Student: A tryptophan lies among the strands of this site on a Streptomyces RICIN domain-containing protein.

The target is: MPKLRVLVIGDEYISVDVPDETFITLTKNPNLTFDVSGASKDAGAAAILWNLHRGANQRWKIQAVTGSRFRIVSAHSGLCLTLGGDGMGPVTQVPAKDGDYTQLWWLRSVDGGFEIANGEYISRIAAETATAGKPLKGFHGDDGSRIWTFTAV

The starting minibinder is: MSEEIKEKLKELEEEIEEFIDKYVLNFHFKNPEKIKKVRKLFKKIMKILRKIEKILEENKEKDGNLEEIIEEFKEEIEELKEEFKEIQ

Structure prediction before any mutation:
């Protein structure tokens, strides 16, 4: 089980065990999950919010890298999530690349779940609204569609 | 490089990550002007982190030069920490 360092309210670190293979669901609506659009195995394919159907394109492996940072690897494609558009663009899948901080992420523990912040841009993964089909994007705001739960497959 | 120097570099790396976790990720991203300032400072501190990681990975520098580089990193890190706190 990979362990991640996570900042908790009160300025203390804890180790958080994440499942070896996980869904990443909206904390407020567990039927909405991270999904590789169209079940694509291509680099550049978008990650979207979609209805949970438990398919391989909705399953993720959390790959700890260094410190508190990790990759989010598609169990379907073997590609990892990255952020473009100067930190406010779409979340897409790409090959793993050492030293590329756009594909590294941080967890921030918040009320009931986690925010997932980008290692290059510090913006957080969110959907504009809690609606199936919405692209996952980078946000700097405190939009409520940004709090995630890691659920064992 | 010596084990003492490796440990000093790892301590700086840990210090940077702890600061990011405590201050940068806790920064409220409601003010667009402050977001721009935070991102600028974040890029600077991440550059130092990347340099430390590269030195540790490549293991090419000699201890005498590394002690001076470590002291320069310490000074830069403290300056950036103060700048981050002033934005808050």
């Amino acid at each position: 089980m990979p362990k991640l360092r996570v900042l908790v309210i009160g300025d203390e670190y804890i180790s958080v065990d994440v499942p070896d293979e996980t869904f990443i669901t909206l904390t407020k609506n567990p039927n909405l999950t991270f999904d590789v659009s169209g079940a694509s195995k291509d680099a550049g394919a978008a990650a979207i919010l979609w209805n949970l159907h438990r398919g391989a394109n909705q399953r993720w492996k959390i790959q700890a890298v260094t410190g508190s940072r990790f990759r989010i690897v598609s169990a379907h494609s073997g590609l990892c999530l990255t952020l473009g558009g100067d930190g406010m663009g779409p979340v897409t899948q790409v090959p793993a690349k050492d030293g590329d901080y756009t594909q590294l992420w941080w967890l921030r523990s918040v009320d009931g779940g986690f925010e997932i912040a980008n290692g290059e841009y510090i913006s957080r993964i969110a959907a504009e609204t809690a609606t199936a089909g919405k692209p996952l994007k980078g946000f700097h705001g405190d939009d409520g569609s940004r709090i995630w739960t890691f659920t064992a497959v | 490089m010596s084990e003492e120097i490796k440990e000093k570099l790892k301590e700086l790396e840990e210090e940077i990550e702890e600061f990011i976790d405590k201050y940068v990720l806790n920064f409220h991203f409601k003010n667009p002007e402050k977001i721009k300032k935070v991102r600028k400072l974040f890029k600077k501190i991440m550059k130092i982190l990347r340099k430390i990681e590269k030195i540790l990975e490549e293991n090419k520098e000699k201890d005498g030069n590394l002690e001076e580089i470590i002291e320069e990193f310490k000074e830069e890190i403290e300056e950036l920490k103060e700048e981050f706190k002033e934005i808050q």

How do they meet?

Tutor: Two binder helices cover that tryptophan, target W106, along with Y101 and I122, and form salt bridges nearby. Every structure and binding effect here is predicted, not measured. Each trial alters the best design so far, the parent.

Student: Is I20->G with M46->E predicted to strengthen or weaken binding?

Tutor: To weaken it. In the parent, first-helix I20 rests on target W106 and second-helix M46 on target Y101. The variant cannot be placed reliably, perhaps because both rings lose nonpolar partners.

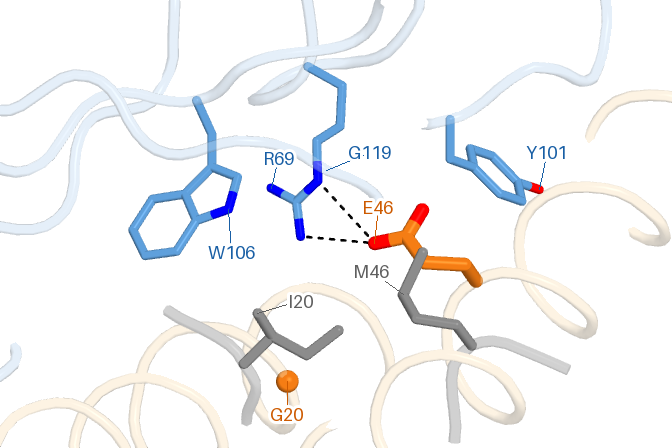
I20->G and M46->E, old side chains gray and new orange, with target Y101 and W106 in blue. These views use one predicted model apiece and draw its polar contacts as dashes; the text follows the consensus of the predictions, so the two can differ.

Student: Stronger or weaker with V24->A?

Tutor: Weaker, as modelled. Binder V24 touches target I122, and alanine may be too short to cover it, though the variant's placement is uncertain.

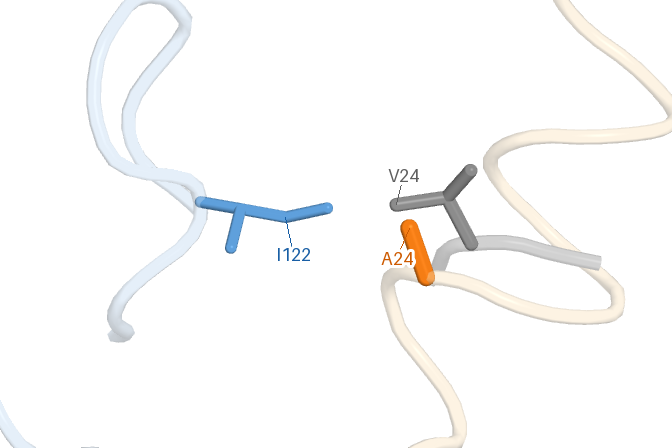
V24->A beside target I122.

Student: Good or bad for binding: D21->L?

Tutor: Very good in the prediction, and it becomes the parent. On the first helix, aspartate hydrogen-bonds to target Y13 and S68. Leucine gives up those bonds and lies against Y13 and W106, suggesting this aromatic patch prefers a nonpolar neighbor.

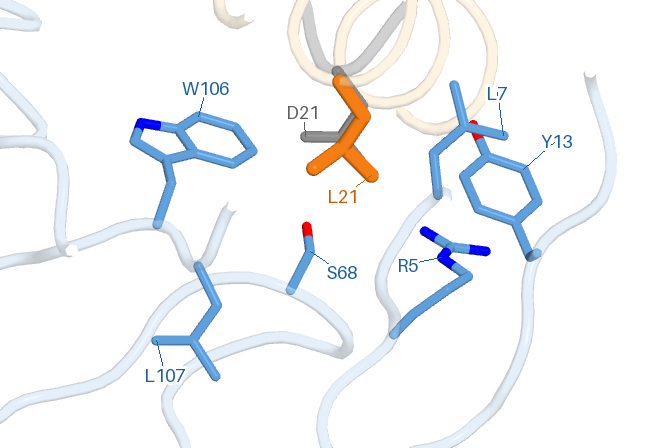
D21->L among target Y13, S68 and W106.

Student: Is F29->Y with F42->L an upgrade?

Tutor: No, a predicted downgrade. Binder 29 trades a backbone hydrogen bond with target H140 for packing. On the second helix, L42 keeps target I122 but loses G119 and E120, which may be the cost.

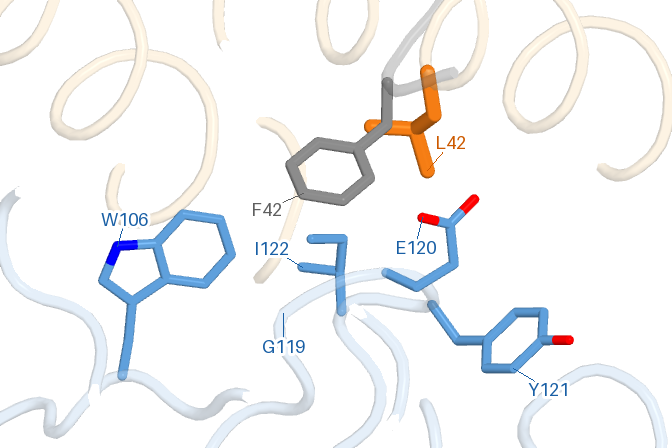
F42->L near target G119, E120 and I122.

Student: Does E13->Q improve or spoil binding?

Tutor: Neither, by prediction, so the parent stays. Both side chains only graze target T66 and R69.

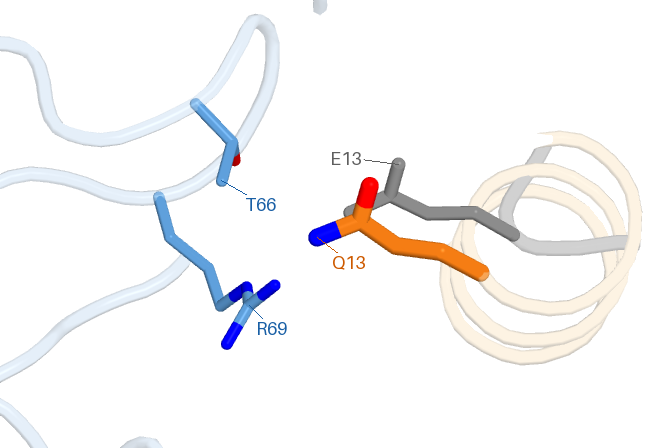
E13->Q beside target T66 and R69.

Student: Do H28->L, F29->Y and E53->D strengthen or weaken binding?

Tutor: They are predicted to strengthen it, and all carry forward. Binder 28 moves from target D142 to nonpolar I122. Y29 nestles against target R108, R124 and H140 and hydrogen-bonds to the I122 backbone. D53 preserves the links to target R69 and Y101. No single change can take the credit.

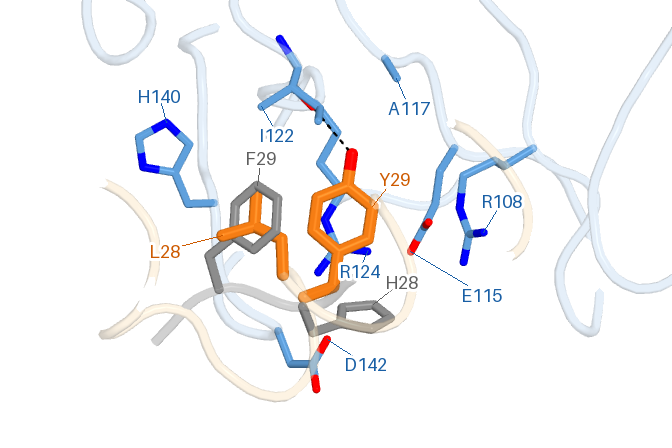
H28->L and F29->Y near target R108, I122, R124 and H140.

Student: Stronger or weaker with E17->L, F42->N and M46->F?

Tutor: Much weaker, as computed. Leucine cannot make E17's salt bridge to target R69 or its hydrogen bonds to S68 and W106. N42 loses target W106 and E120, while F46 leaves target Y101 for G119, E120 and I122. The lost polar network probably contributes.

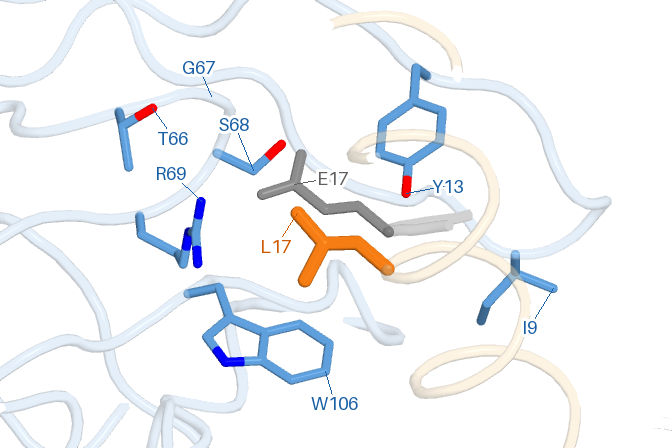
E17->L near target S68, R69 and W106.

Student: Good or bad: L28->K, Y29->F and L49->A?

Tutor: Very bad for predicted binding, and the binder shifts. K28 brings positive charge near target R108, F29 lacks the hydroxyl to bond with target I122's backbone, and A49 loses target R69. Any of these could hurt.

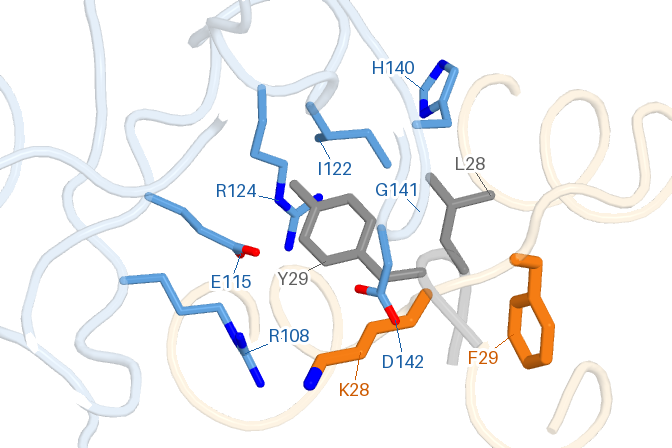
L28->K and Y29->F near target R108, I122 and H140.

Student: Is E14->V with R39->Y an upgrade?

Tutor: No, a sideways move in the model, and it is not kept. V14 meets target Y13 more fully, while Y39 exchanges a salt bridge with target D86 for contact with Y121 and I122. Gains and losses may cancel.

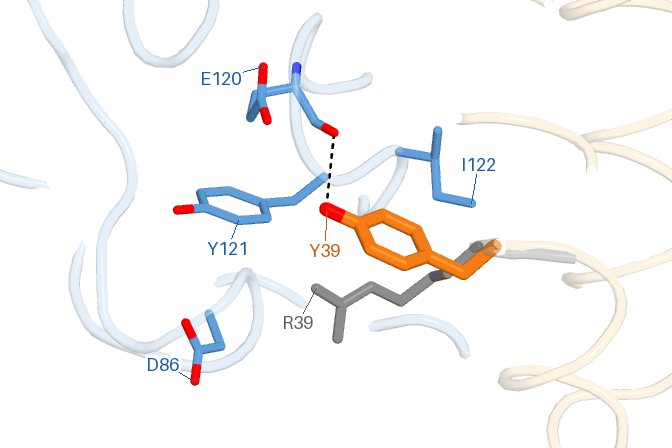
R39->Y near target D86, Y121 and I122.

Student: Do L21->F, L49->V and R50->K improve or spoil binding?

Tutor: They are expected to spoil it. F21 adds target L7 and A117, and K50 keeps the salt bridge to target E120. But V49 scarcely reaches target R69, and binder E13 and E17 leave target G67. The larger ring may displace the first helix.

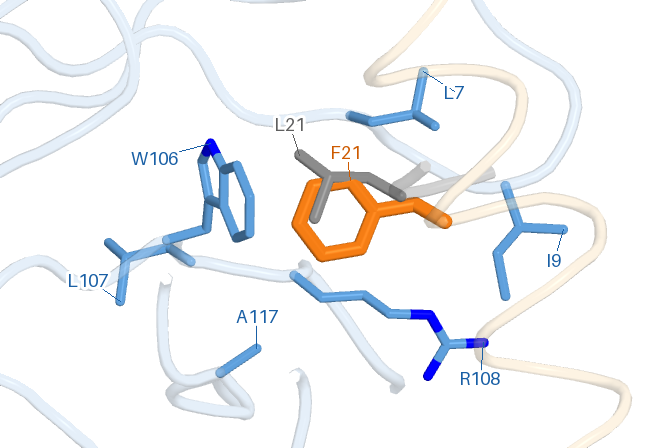
L21->F among target L7, W106, R108 and A117.

Student: Does L49->Y strengthen or weaken binding?

Tutor: It is predicted to weaken it. Tyrosine keeps leucine's contact with target R69 and adds a hydrogen bond, but binder E13 loses target T66, G67 and R69. The extra bulk seems to cost interactions nearby.

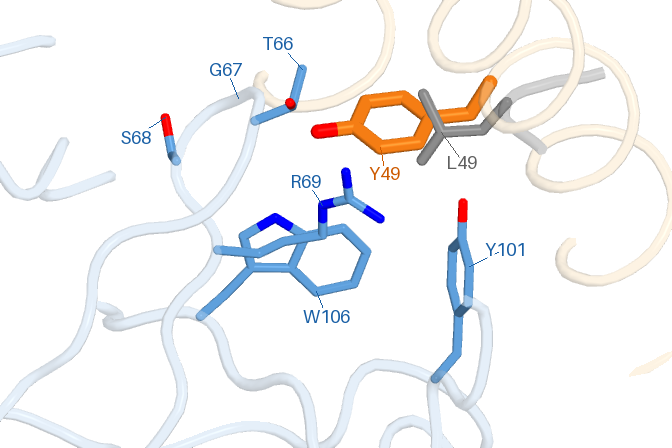
L49->Y near target T66, G67 and R69.

Student: Stronger or weaker with E13->W and V38->I?

Tutor: About equal in the prediction, so neither is kept. W13 lies across target T66, G67 and R69, perhaps making up for glutamate's lost polar bonds. Binder 38 only brushes target I122 either way.

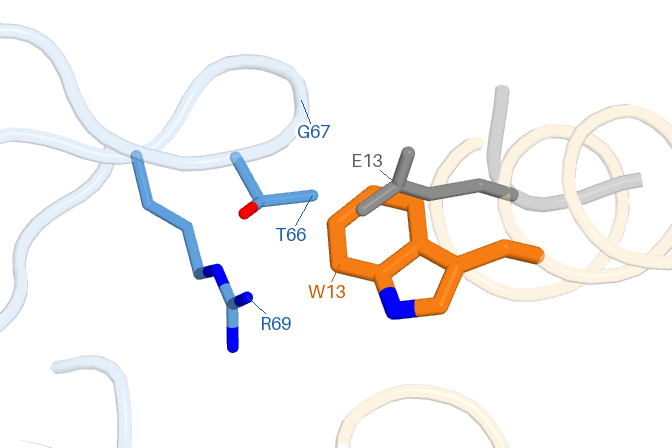
E13->W beside target T66, G67 and R69.

Student: Good or bad: L21->R with R50->I?

Tutor: Very bad, as modelled, with no dependable placement. Arginine would put positive charge where L21 meets target W106 and R108, and isoleucine cannot keep R50's salt bridge to target E120. Both are plausible causes.

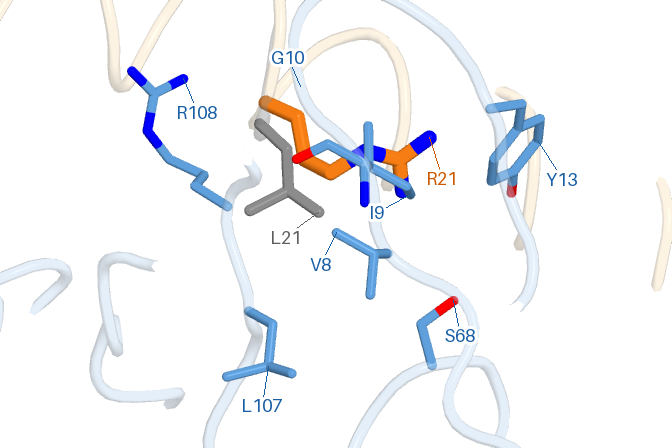
L21->R, laid onto the parent's pose, near target Y13 and R108.

Student: Are L21->M, I35->E and R39->M an upgrade?

Tutor: No, a computed downgrade. M21 reaches target L7 and Y13 but leaves R108. E35 adds a hydrogen bond to target H140, and M39 swaps the salt bridge with target D86 for contact with I122. The gains apparently fall short.

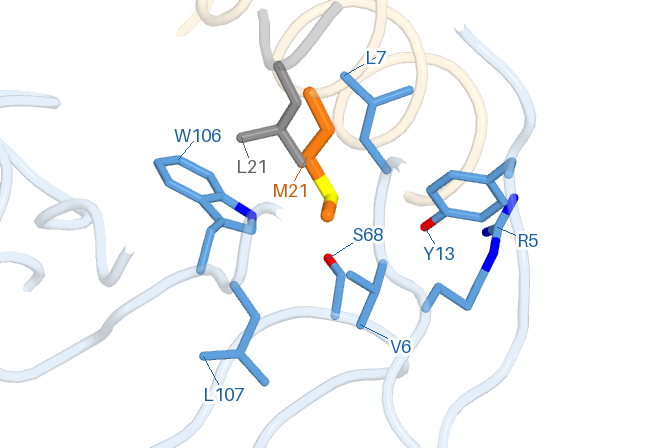
L21->M among target L7, Y13 and W106.

Student: Does L21->N with Y29->F improve or spoil binding?

Tutor: It is predicted to spoil it badly. N21 sets a polar amide against target W106, and F29 loses target H140 and the bond to I122's backbone. Each probably fits its patch less well.

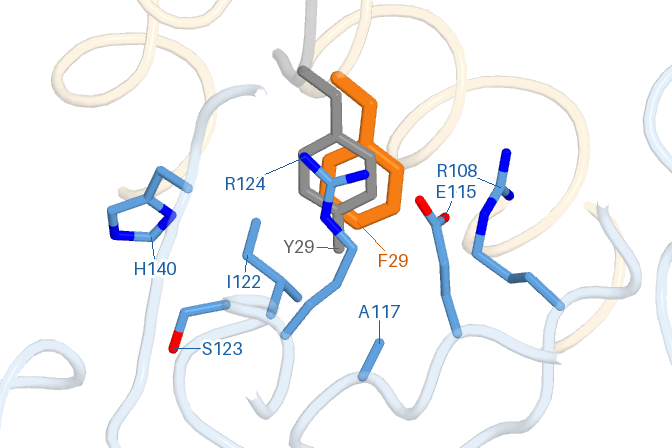
Y29->F near target R108, I122, R124 and H140.

Student: Do E13->P, L21->F and L28->Y strengthen or weaken binding?

Tutor: They weaken predicted binding sharply. P13 loses glutamate's target contacts and may distort the helix. F21 trades target R108 for L7, and binder E17 leaves target G67 and S68. Y28's new hydrogen bond to target H140 does not appear to compensate.

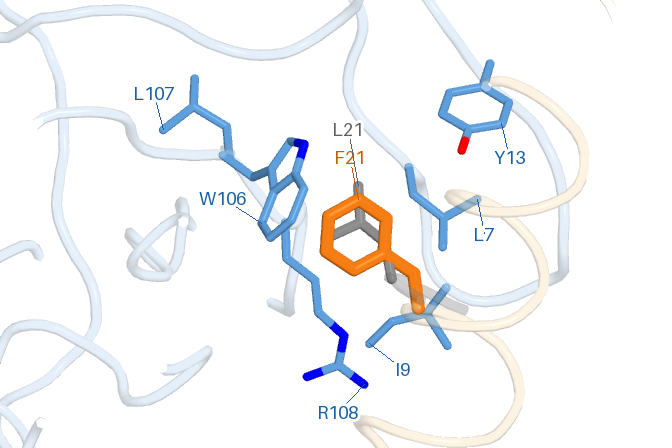
L21->F near target L7, W106 and R108.

Student: Stronger or weaker with E13->Q and E14->A?

Tutor: Stronger, by prediction, and both are kept. Q13 holds target T66 and G67 but loses the R69 salt bridge, while binder 14 still only skims target Y13. These contacts don't explain the gain, and E13->Q alone is neutral in an earlier parent.

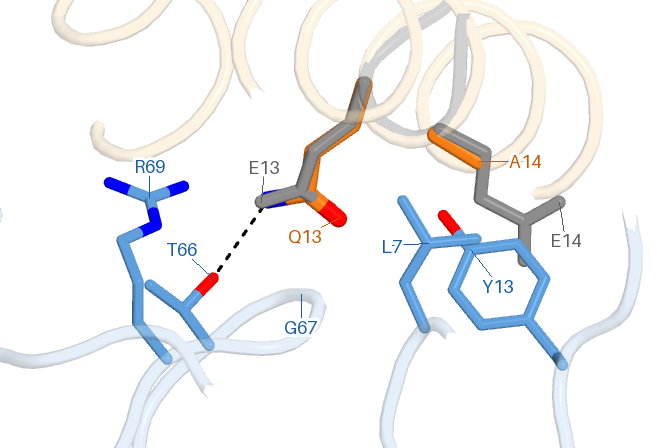
E13->Q and E14->A near target Y13, T66, G67 and R69.

Student: Which design comes out best overall?

Tutor: That one, predicted to bind far better than the start. It carries E13->Q, E14->A, D21->L, H28->L, F29->Y and E53->D: MSEEIKEKLKELQAEIEEFILKYVLNFLYKNPEKIKKVRKLFKKIMKILRKIDKILEENKEKDGNLEEIIEEFKEEIEELKEEFKEIQ

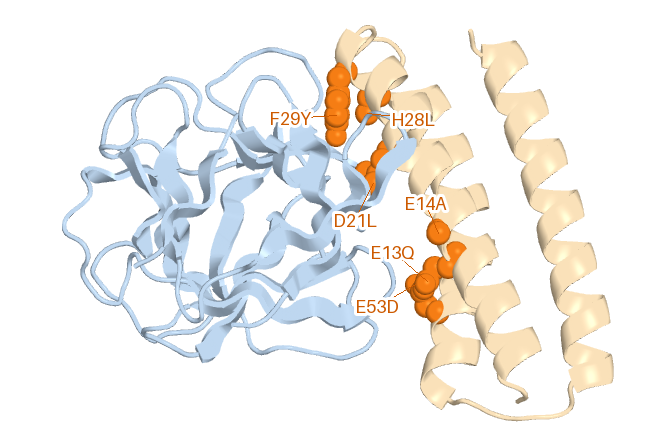
The final complex, target pale blue and binder pale orange, with side chains that differ from the start as orange spheres.

Student: What does this target want from a binder?

Tutor: The predictions favor a nonpolar center with polar bonds around it. The clearest case is leucine at binder 21, against target W106 and R108. Binder I20 and F42 also cover W106, L25 and L28 cover target I122, and M46 meets target Y101.

Around these, they favor tyrosine at 29 to bond with the target backbone, acids at 17 and 53 facing target R69, and a positive residue at 50 facing target E120, though that evidence comes from combined changes. Binder 13 tolerates several side chains.

They disfavor shrinking V24 to alanine or enlarging L49 to tyrosine. Less certainly, they warn against polar, charged or aromatic residues at 21, smaller ones at 42, positive charge near target R108, and glycine or proline within the first helix.